The target was a nucleotidyltransferase from Spirosomataceae, possibly one domain of the full protein. Its site combined exposed hydrophobic side chains on a helix with neighboring strands and loops bearing several acidic residues.

Target sequence: MHTRTINIIRNYFRNKPVRKAYIFGSYARNEQSKDSDLDILVDIDSNENVSLFEFGRMLEDLKELLKVDIDLVAEDGLSKHIKPFIDKDKILIYER

Starting minibinder, 82 residues: MKLTARQRLNRLSAKLFVKARKVFKILYRKVMKELPGKVTDDEFAQALIDVMNELGDKDLSDEELAEKALKKLRKIAKRKAQ

Co-folded model of the target and the binder:
Amino acid sequence: MHTRTINIIRNYFRNKPVRKAYIFGSYARNEQSKDSDLDILVDIDSNENVSLFEFGRMLEDLKELLKVDIDLVAEDGLSKHIKPFIDKDKILIYER
Amino acid sequence: MKLTARQRLNRLSAKLFVKARKVFKILYRKVMKELPGKVTDDEFAQALIDVMNELGDKDLSDEELAEKALKKLRKIAKRKAQ
Repeated sequence: MHTRTINIIRNYFRNKPVRKAYIFGSYARNEQSKDSDLDILVDIDSNENVSLFEFGRMLEDLKELLKVDIDLVAEDGLSKHIKPFIDKDKILIYER
Repeated sequence: MKLTARQRLNRLSAKLFVKARKVFKILYRKVMKELPGKVTDDEFAQALIDVMNELGDKDLSDEELAEKALKKLRKIAKRKAQ
């Protein structure tokens, strides 16, 4: 994944209620196709009440900034059956 | 304690969760275009959860599921405006 893409994501999250952001899935494994979603996992600040509309805004903003389909996932909602698979290949790209 | 609207969506089954994320993106765009500020987080989440639980295992497209949820949200917005 390009350094420019990572820097755009990092700058975007600096003023958001996000403590950490990771990439996962095909982009983290360097197996993406041109039609792949960029999978982003976020650790939302537990002291913040992030609305669905704020979450949707972040998703659409990132899609526009990066010109690729985004899949944005909050860590606090992952099932214990899915979390290990994401944890295995996730790569930290932003930490507050 | 009370779960947020986002947390309630994340509690769908693993199968429905994957599809619900795709439907969420479509529904969000439709709501922001047609019903901006007209429905709450709780109403949005509940409409999507209801559709996914009722119809998510059916052979419906992401667009069709989003339309069914939007229909529920239109009714809610109309009742609140009265």

Binder helix 1 lay against target L52, F55 and the loop around D76. Helix 2 reached from the target helix carrying F53 and G56 to the D71 strand, and helix 3 met target S51, L52 and F53. All structures, and all gains or losses in binding, were computed rather than measured. Each mutant was made from the best design so far, called the template.

The first mutant was K25Y+Y28Q. Binder K25 had formed a salt bridge with target D37, touched L59 and hydrogen-bonded to the I70 backbone. Binder Y28 had rested on target F53, G56 and E60 and bonded to the R57 backbone. The mutant seemed, by prediction, to bind far less strongly than the template. It could not be placed reliably on the target. Losing either set of contacts might have been responsible.

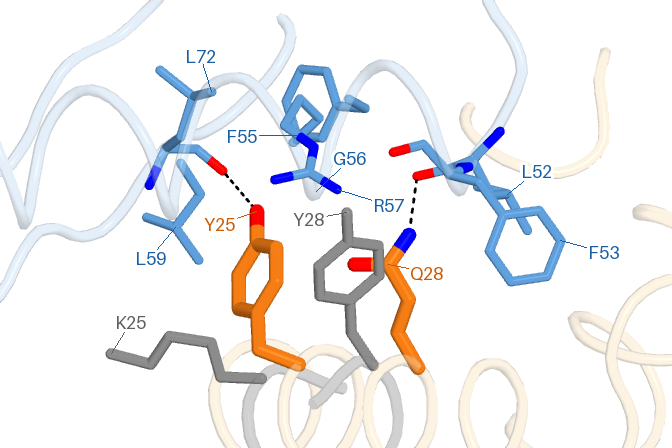
Y28Q and K25Y near target F53, G56, R57 and L59, with old side chains gray, new ones orange and target residues blue. Only one of the repeated predictions is pictured each time, with dashes for its possible hydrogen bonds; the text counts only contacts that most of the models share.

A5V+R29K changed binder A5, which touched target L52, and binder R29, which paired with target E60 near the like-charged K63. The predicted effect on binding was unfavorable. Valine kept the L52 contact, but binder R6 lost its own, and lysine touched E60 without a salt bridge. Either loss could have contributed.

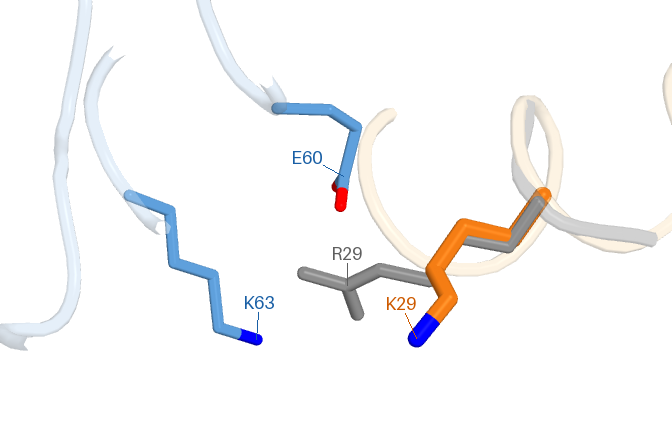
R29K beside target E60 and K63.

Next came D41E+D62P. Binder D41, in helix 3, had touched target S51 and L52 and hydrogen-bonded to the L52 backbone; binder D62, in helix 4, had no steady contact. Benchmarked against the template, the mutant ranked higher for predicted binding, and both replacements were carried forward. E41 kept those contacts, touched target F53, and added hydrogen bonds to S51 and the F53 backbone. The extra methylene probably brought the carboxylate within better reach of the start of the target helix, where backbone amides need partners. P62 also made no steady contact, though an indirect contribution remained possible.

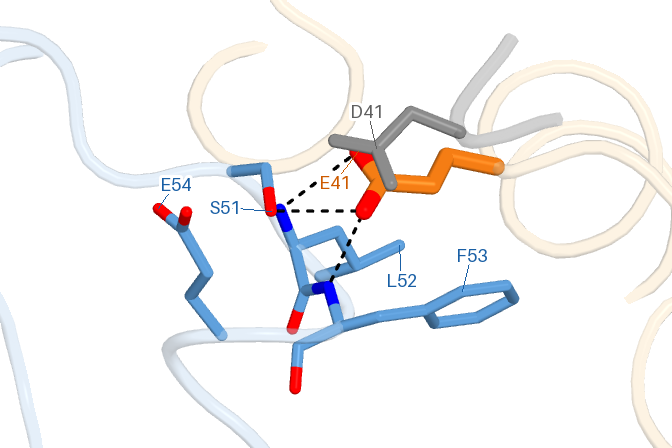
D41E beside target S51, L52, F53 and E54.

T40M replaced a binder loop residue that only grazed target F53. In the model, this mutant seemed to bind about as strongly as the template, and it was not kept. Methionine likewise hardly reached F53, which suggested little use for a larger hydrophobic group there. Binder F17 and R21 lost some packing at no evident cost.

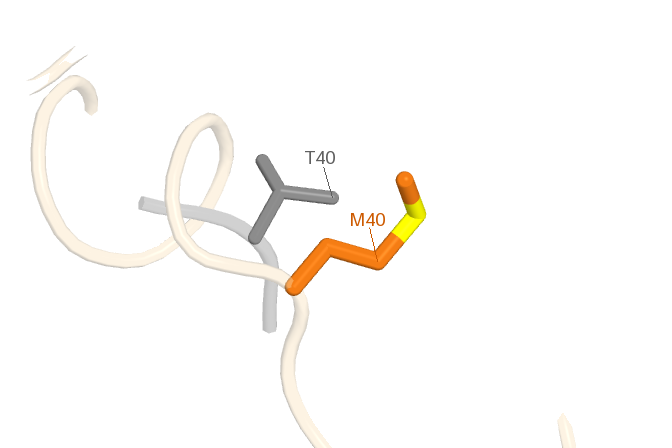
T40M, with no target residue near enough to be drawn.

F17K+E41Y changed binder F17, a loop residue against target V73, L78 and I82, together with the newly installed glutamate. The computed effect was strongly unfavorable. No dependable binding arrangement emerged. Both a hydrophobic contact and a hydrogen-bonding carboxylate had been removed, so the damage could not be assigned to one replacement.

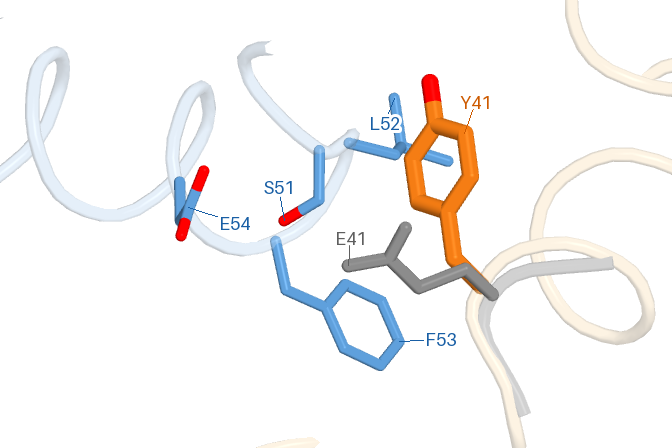
E41Y laid onto the earlier design's pose, near target S51, L52, F53 and E54.

E41I altered only the glutamate that bonded to target S51, L52 and F53. Against the template, it ranked far lower for predicted binding. Isoleucine touched only F53, and binder R6 lost a hydrogen bond to the target V50 backbone. Despite its hydrophobic neighbors, position 41 appeared to need a hydrogen-bond acceptor.

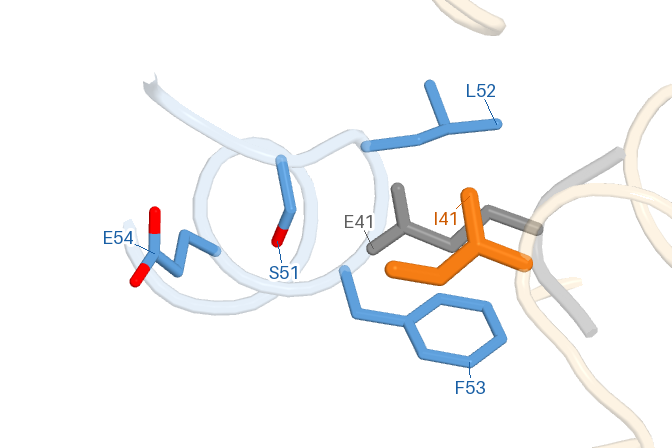
E41I beside target S51, L52, F53 and E54.

E41D+F44H returned that glutamate to aspartate and replaced binder F44, which lay against target L52 and F53. The model suggested weaker binding than the template's. D41 retained only the L52 backbone bond of the three hydrogen bonds, and H44 touched L52 but not F53. Shorter reach and a smaller, more polar ring were both plausible causes, apparently outweighing new contacts from binder Q7 and N10.

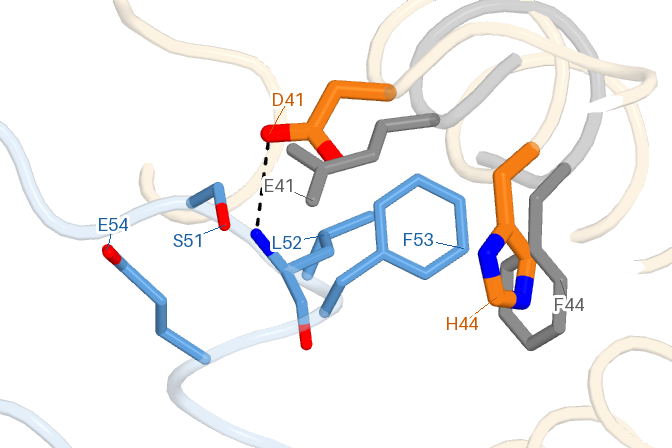
E41D and F44H near target S51, L52, F53 and E54.

R6K+L9Y lay in helix 1. Binder R6 had touched target L52, F55 and A74, paired with D76 and bonded to the V50 backbone; binder L9 had touched target L52. The predicted effect was favorable, and this mutant became the template. K6 kept only the L52 and F55 contacts, while Y9 stayed on L52. Binder N10 gained a hydrogen bond to target D76, and binder A14 a backbone bond to target G77. The helix may have settled better against that loop, though neither replacement could be credited alone.

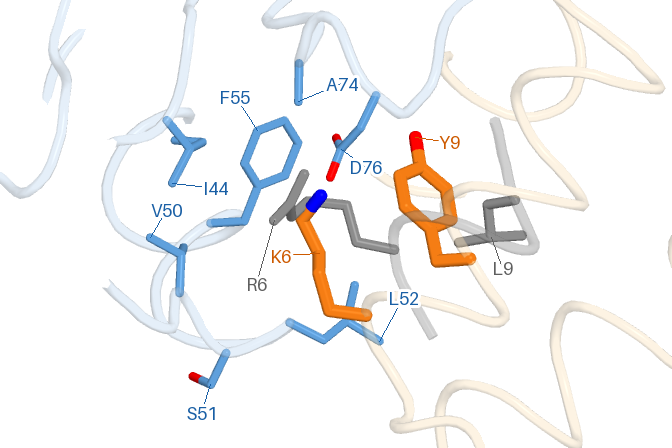
R6K and L9Y near target V50, L52, F55, A74 and D76.

A5L+R21M replaced binder A5, on target L52, and binder R21, which touched target V73 and formed a salt bridge with D71. Benchmarked against the template, it ranked lower for modelled binding. L5 had no steady contact, M21 touched only V73, and binder K6 and Y9 both came off L52. Leucine may have been too bulky for helix 1 to sit closely. The lost salt bridge was another candidate, although binder K25 now paired with D71.

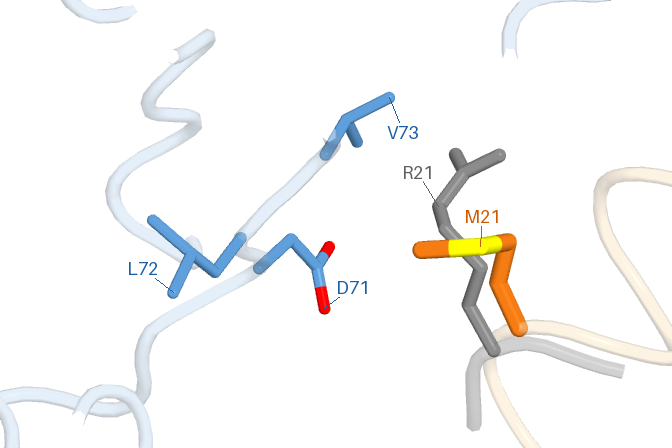
R21M beside target D71, L72 and V73.

R21I changed the same helix 2 arginine on its own. Predicted binding seemed about as strong as before, and the template was retained. Isoleucine touched target D71 without a salt bridge, while binder S13 gained a bond to the target G77 backbone and binder F17 reached target V73. The charge pair thus looked dispensable or easily compensated, which cast more suspicion on A5L in the preceding mutant.

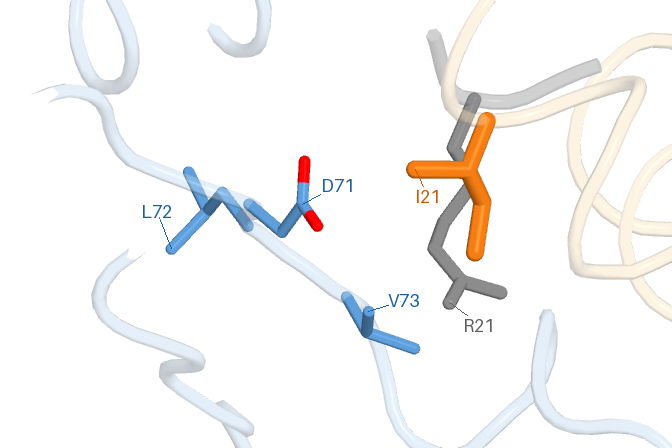
R21I beside target D71, L72 and V73.

In Y28K+A45L, the binder's old tyrosine had lain across target F53, G56, R57 and E60, bonding to the F53 and R57 backbones; binder A45 had scarcely reached target L52. The expected effect on binding was very unfavorable. The model gave no trustworthy placement. Loss of the ring was a likely cause, but crowding by leucine could not be excluded.

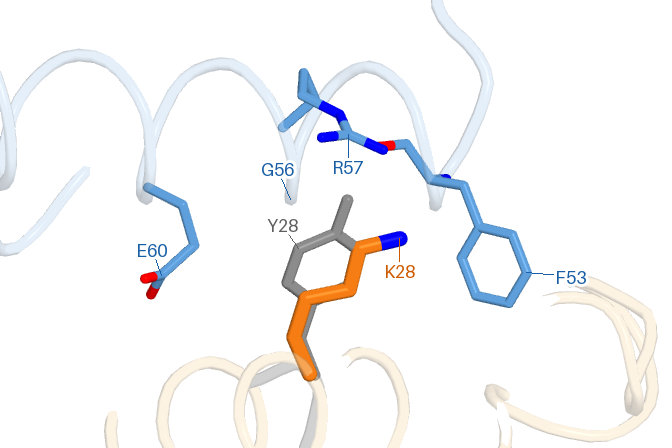
Y28K laid onto the earlier design's pose, near target F53, G56, R57 and E60.

Y28P replaced that tyrosine alone. Compared with the template, it ranked far lower for computed binding, again without a reliable complex. Proline offers neither an aromatic face nor a hydroxyl and tends to break helices, so it may have disturbed both the interface and helix 2.

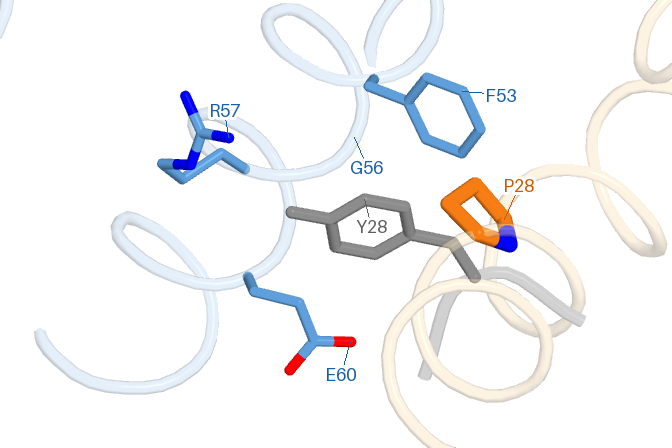
Y28P near target F53, G56, R57 and E60.

E41V returned to the binder glutamate bonded to target S51, L52 and F53. It seemed from the prediction to bind much less strongly than the template. Valine touched only F53, and binder A5 and K6 lost their hydrophobic contacts, although K6 gained a salt bridge to target D76. As with isoleucine, the likely problem was a branched nonpolar side chain unable to accept hydrogen bonds.

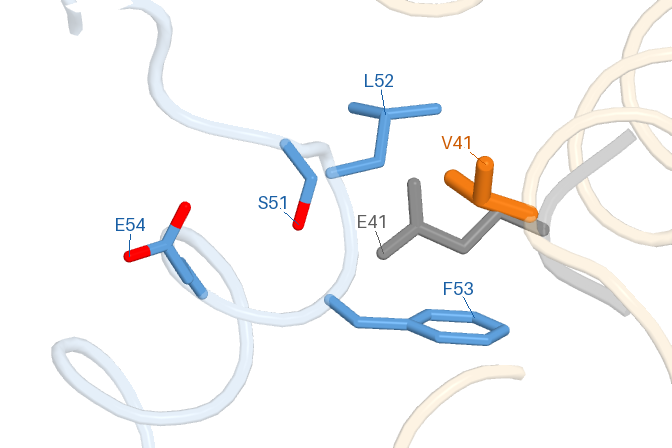
E41V beside target S51, L52, F53 and E54.

S13F+Y28F changed binder S13, which brushed target G77, and the tyrosine bonded to the target F53 and R57 backbones. The modelled effect was unfavorable. F28 preserved the ring's packing but lost both bonds, F13 found no steady partner, and binder K6 and N10 lost contacts. The hydroxyl probably mattered, though bulk at position 13 could also have shifted helix 1.

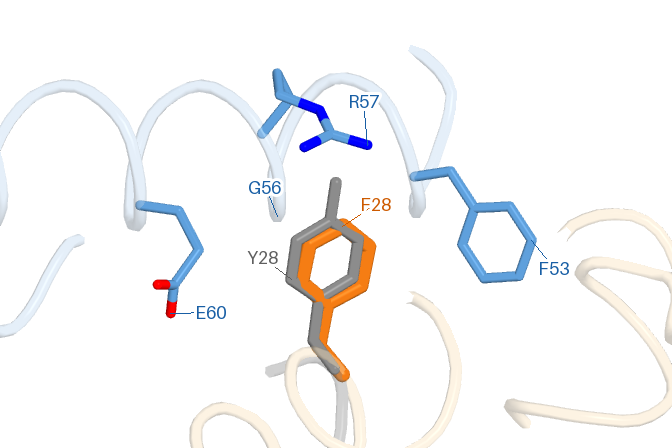
Y28F beside target F53, G56, R57 and E60.

F17Y+K25R involved binder F17, then against target S79 and I82, and binder K25, which engaged target D37, L59 and I70. It ranked about equally with the template for predicted binding and was not carried forward. Both new residues preserved the old contacts, and R25 added a salt bridge to target D71. Similar chemistry appeared to be tolerated, with no evident net gain from the extra charge pair.

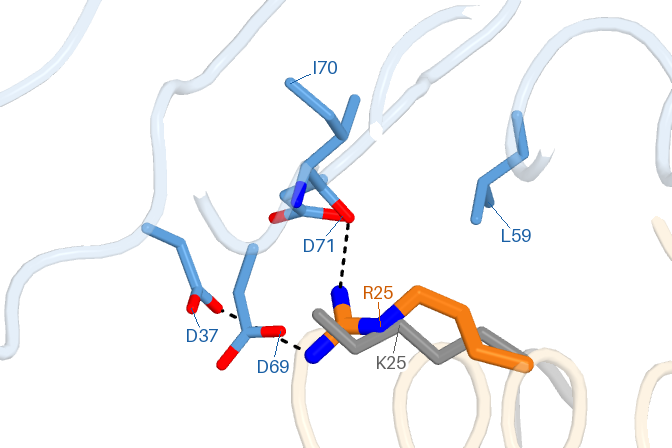
K25R among target D37, L59, D69, I70 and D71.

A14S+F24W replaced binder A14, which touched target S79 and shared a backbone bond with G77, and binder F24, which sat on target L52, F55 and G56. Modelled binding seemed far weaker than the template's. S14 lost the G77 bond. W24 additionally reached target L59, but binder Y28 lost its F53 backbone bond and its packing against R57. The larger ring may have displaced Y28, or serine may have spoiled the close approach to the loop.

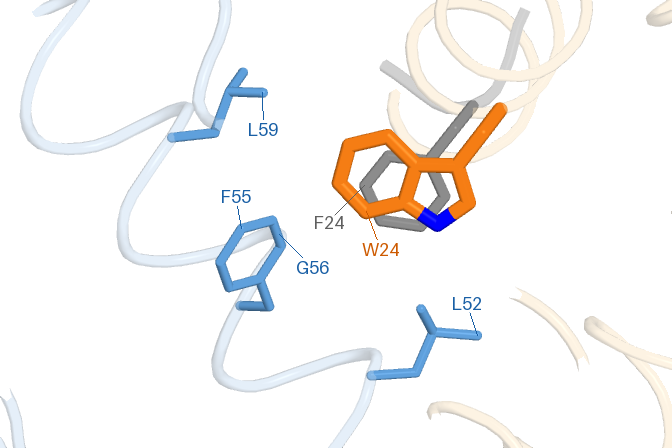
F24W beside target L52, F55, G56 and L59.

K6F replaced the helix 1 lysine that lay on target L52 and F55. The predicted effect was favorable, and the mutant became the template. Phenylalanine kept both contacts and extended to target I44 and V50. Binder Y9 also reached target F55 and binder S13 bonded to the target G77 backbone, although binder N10 lost its bond to target D76. An aromatic ring probably suited this hydrophobic patch better than a flexible, charged chain.

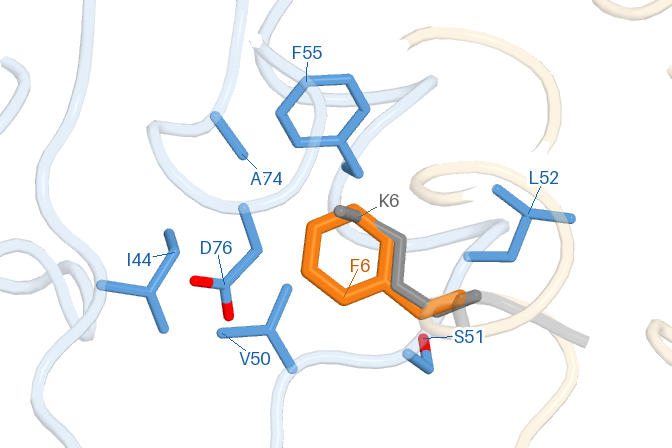
K6F among target I44, V50, L52 and F55.

N10D changed a binder asparagine resting on target D76 and G77. Benchmarked against the template, it ranked lower for predicted binding. Aspartate bonded to the G77 backbone but put a negative charge beside D76, while binder S13 lost its G77 bond and binder F24 its contact with target F55. Charge repulsion was the simplest explanation.

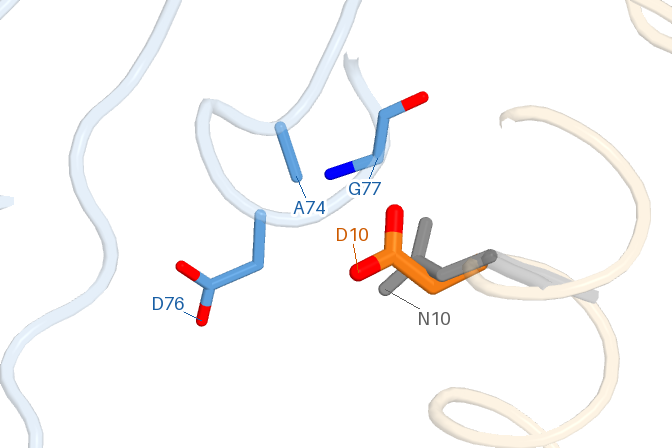
N10D beside target A74, D76 and G77.

The best design overall was the K6F mutant, carrying R6F+L9Y+D41E+D62P relative to the starting binder, which it far outranked for predicted binding.

Final sequence: MKLTAFQRYNRLSAKLFVKARKVFKILYRKVMKELPGKVTEDEFAQALIDVMNELGDKDLSPEELAEKALKKLRKIAKRKAQ

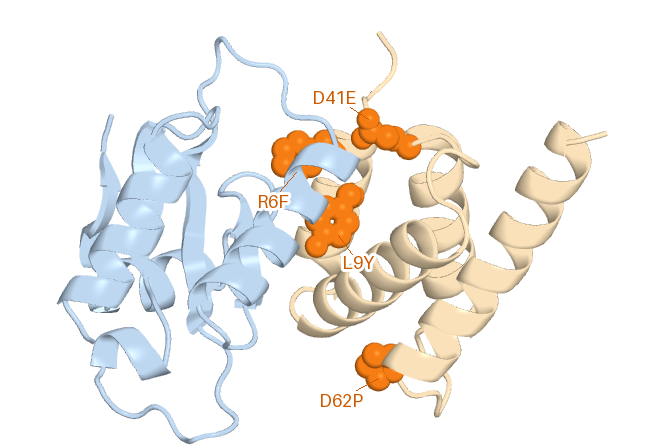
The final complex, with the target pale blue, the binder pale orange and side chains that differ from the start as orange spheres.

Overall, the predictions favored aromatic cover for the target's hydrophobic surface, secured by hydrogen bonds to its backbone. Binder position 6 did best with phenylalanine against target I44, V50, L52 and F55, while binder Y9, F24 and F44 also surrounded L52. Binder position 41 favored glutamate, apparently for a carboxylate long enough to reach target S51 and the L52 and F53 backbones. Position 28 favored tyrosine, which supplied both packing and hydrogen bonds. Along the target G77 loop, the best design kept a neutral N10 and small S13 and A14. Binder positions 21 and 40 each tolerated a nonpolar replacement, and 17 and 25 accepted a conservative pair.

The predictions argued most directly against branched nonpolar residues at binder position 41, proline at 28 and a negative charge at 10. Added bulk at 5, 13, 14 or 24, lysine at 29 and histidine at 44 also appeared in mutants with weaker predicted binding, but each came with another replacement, so those cautions were less certain.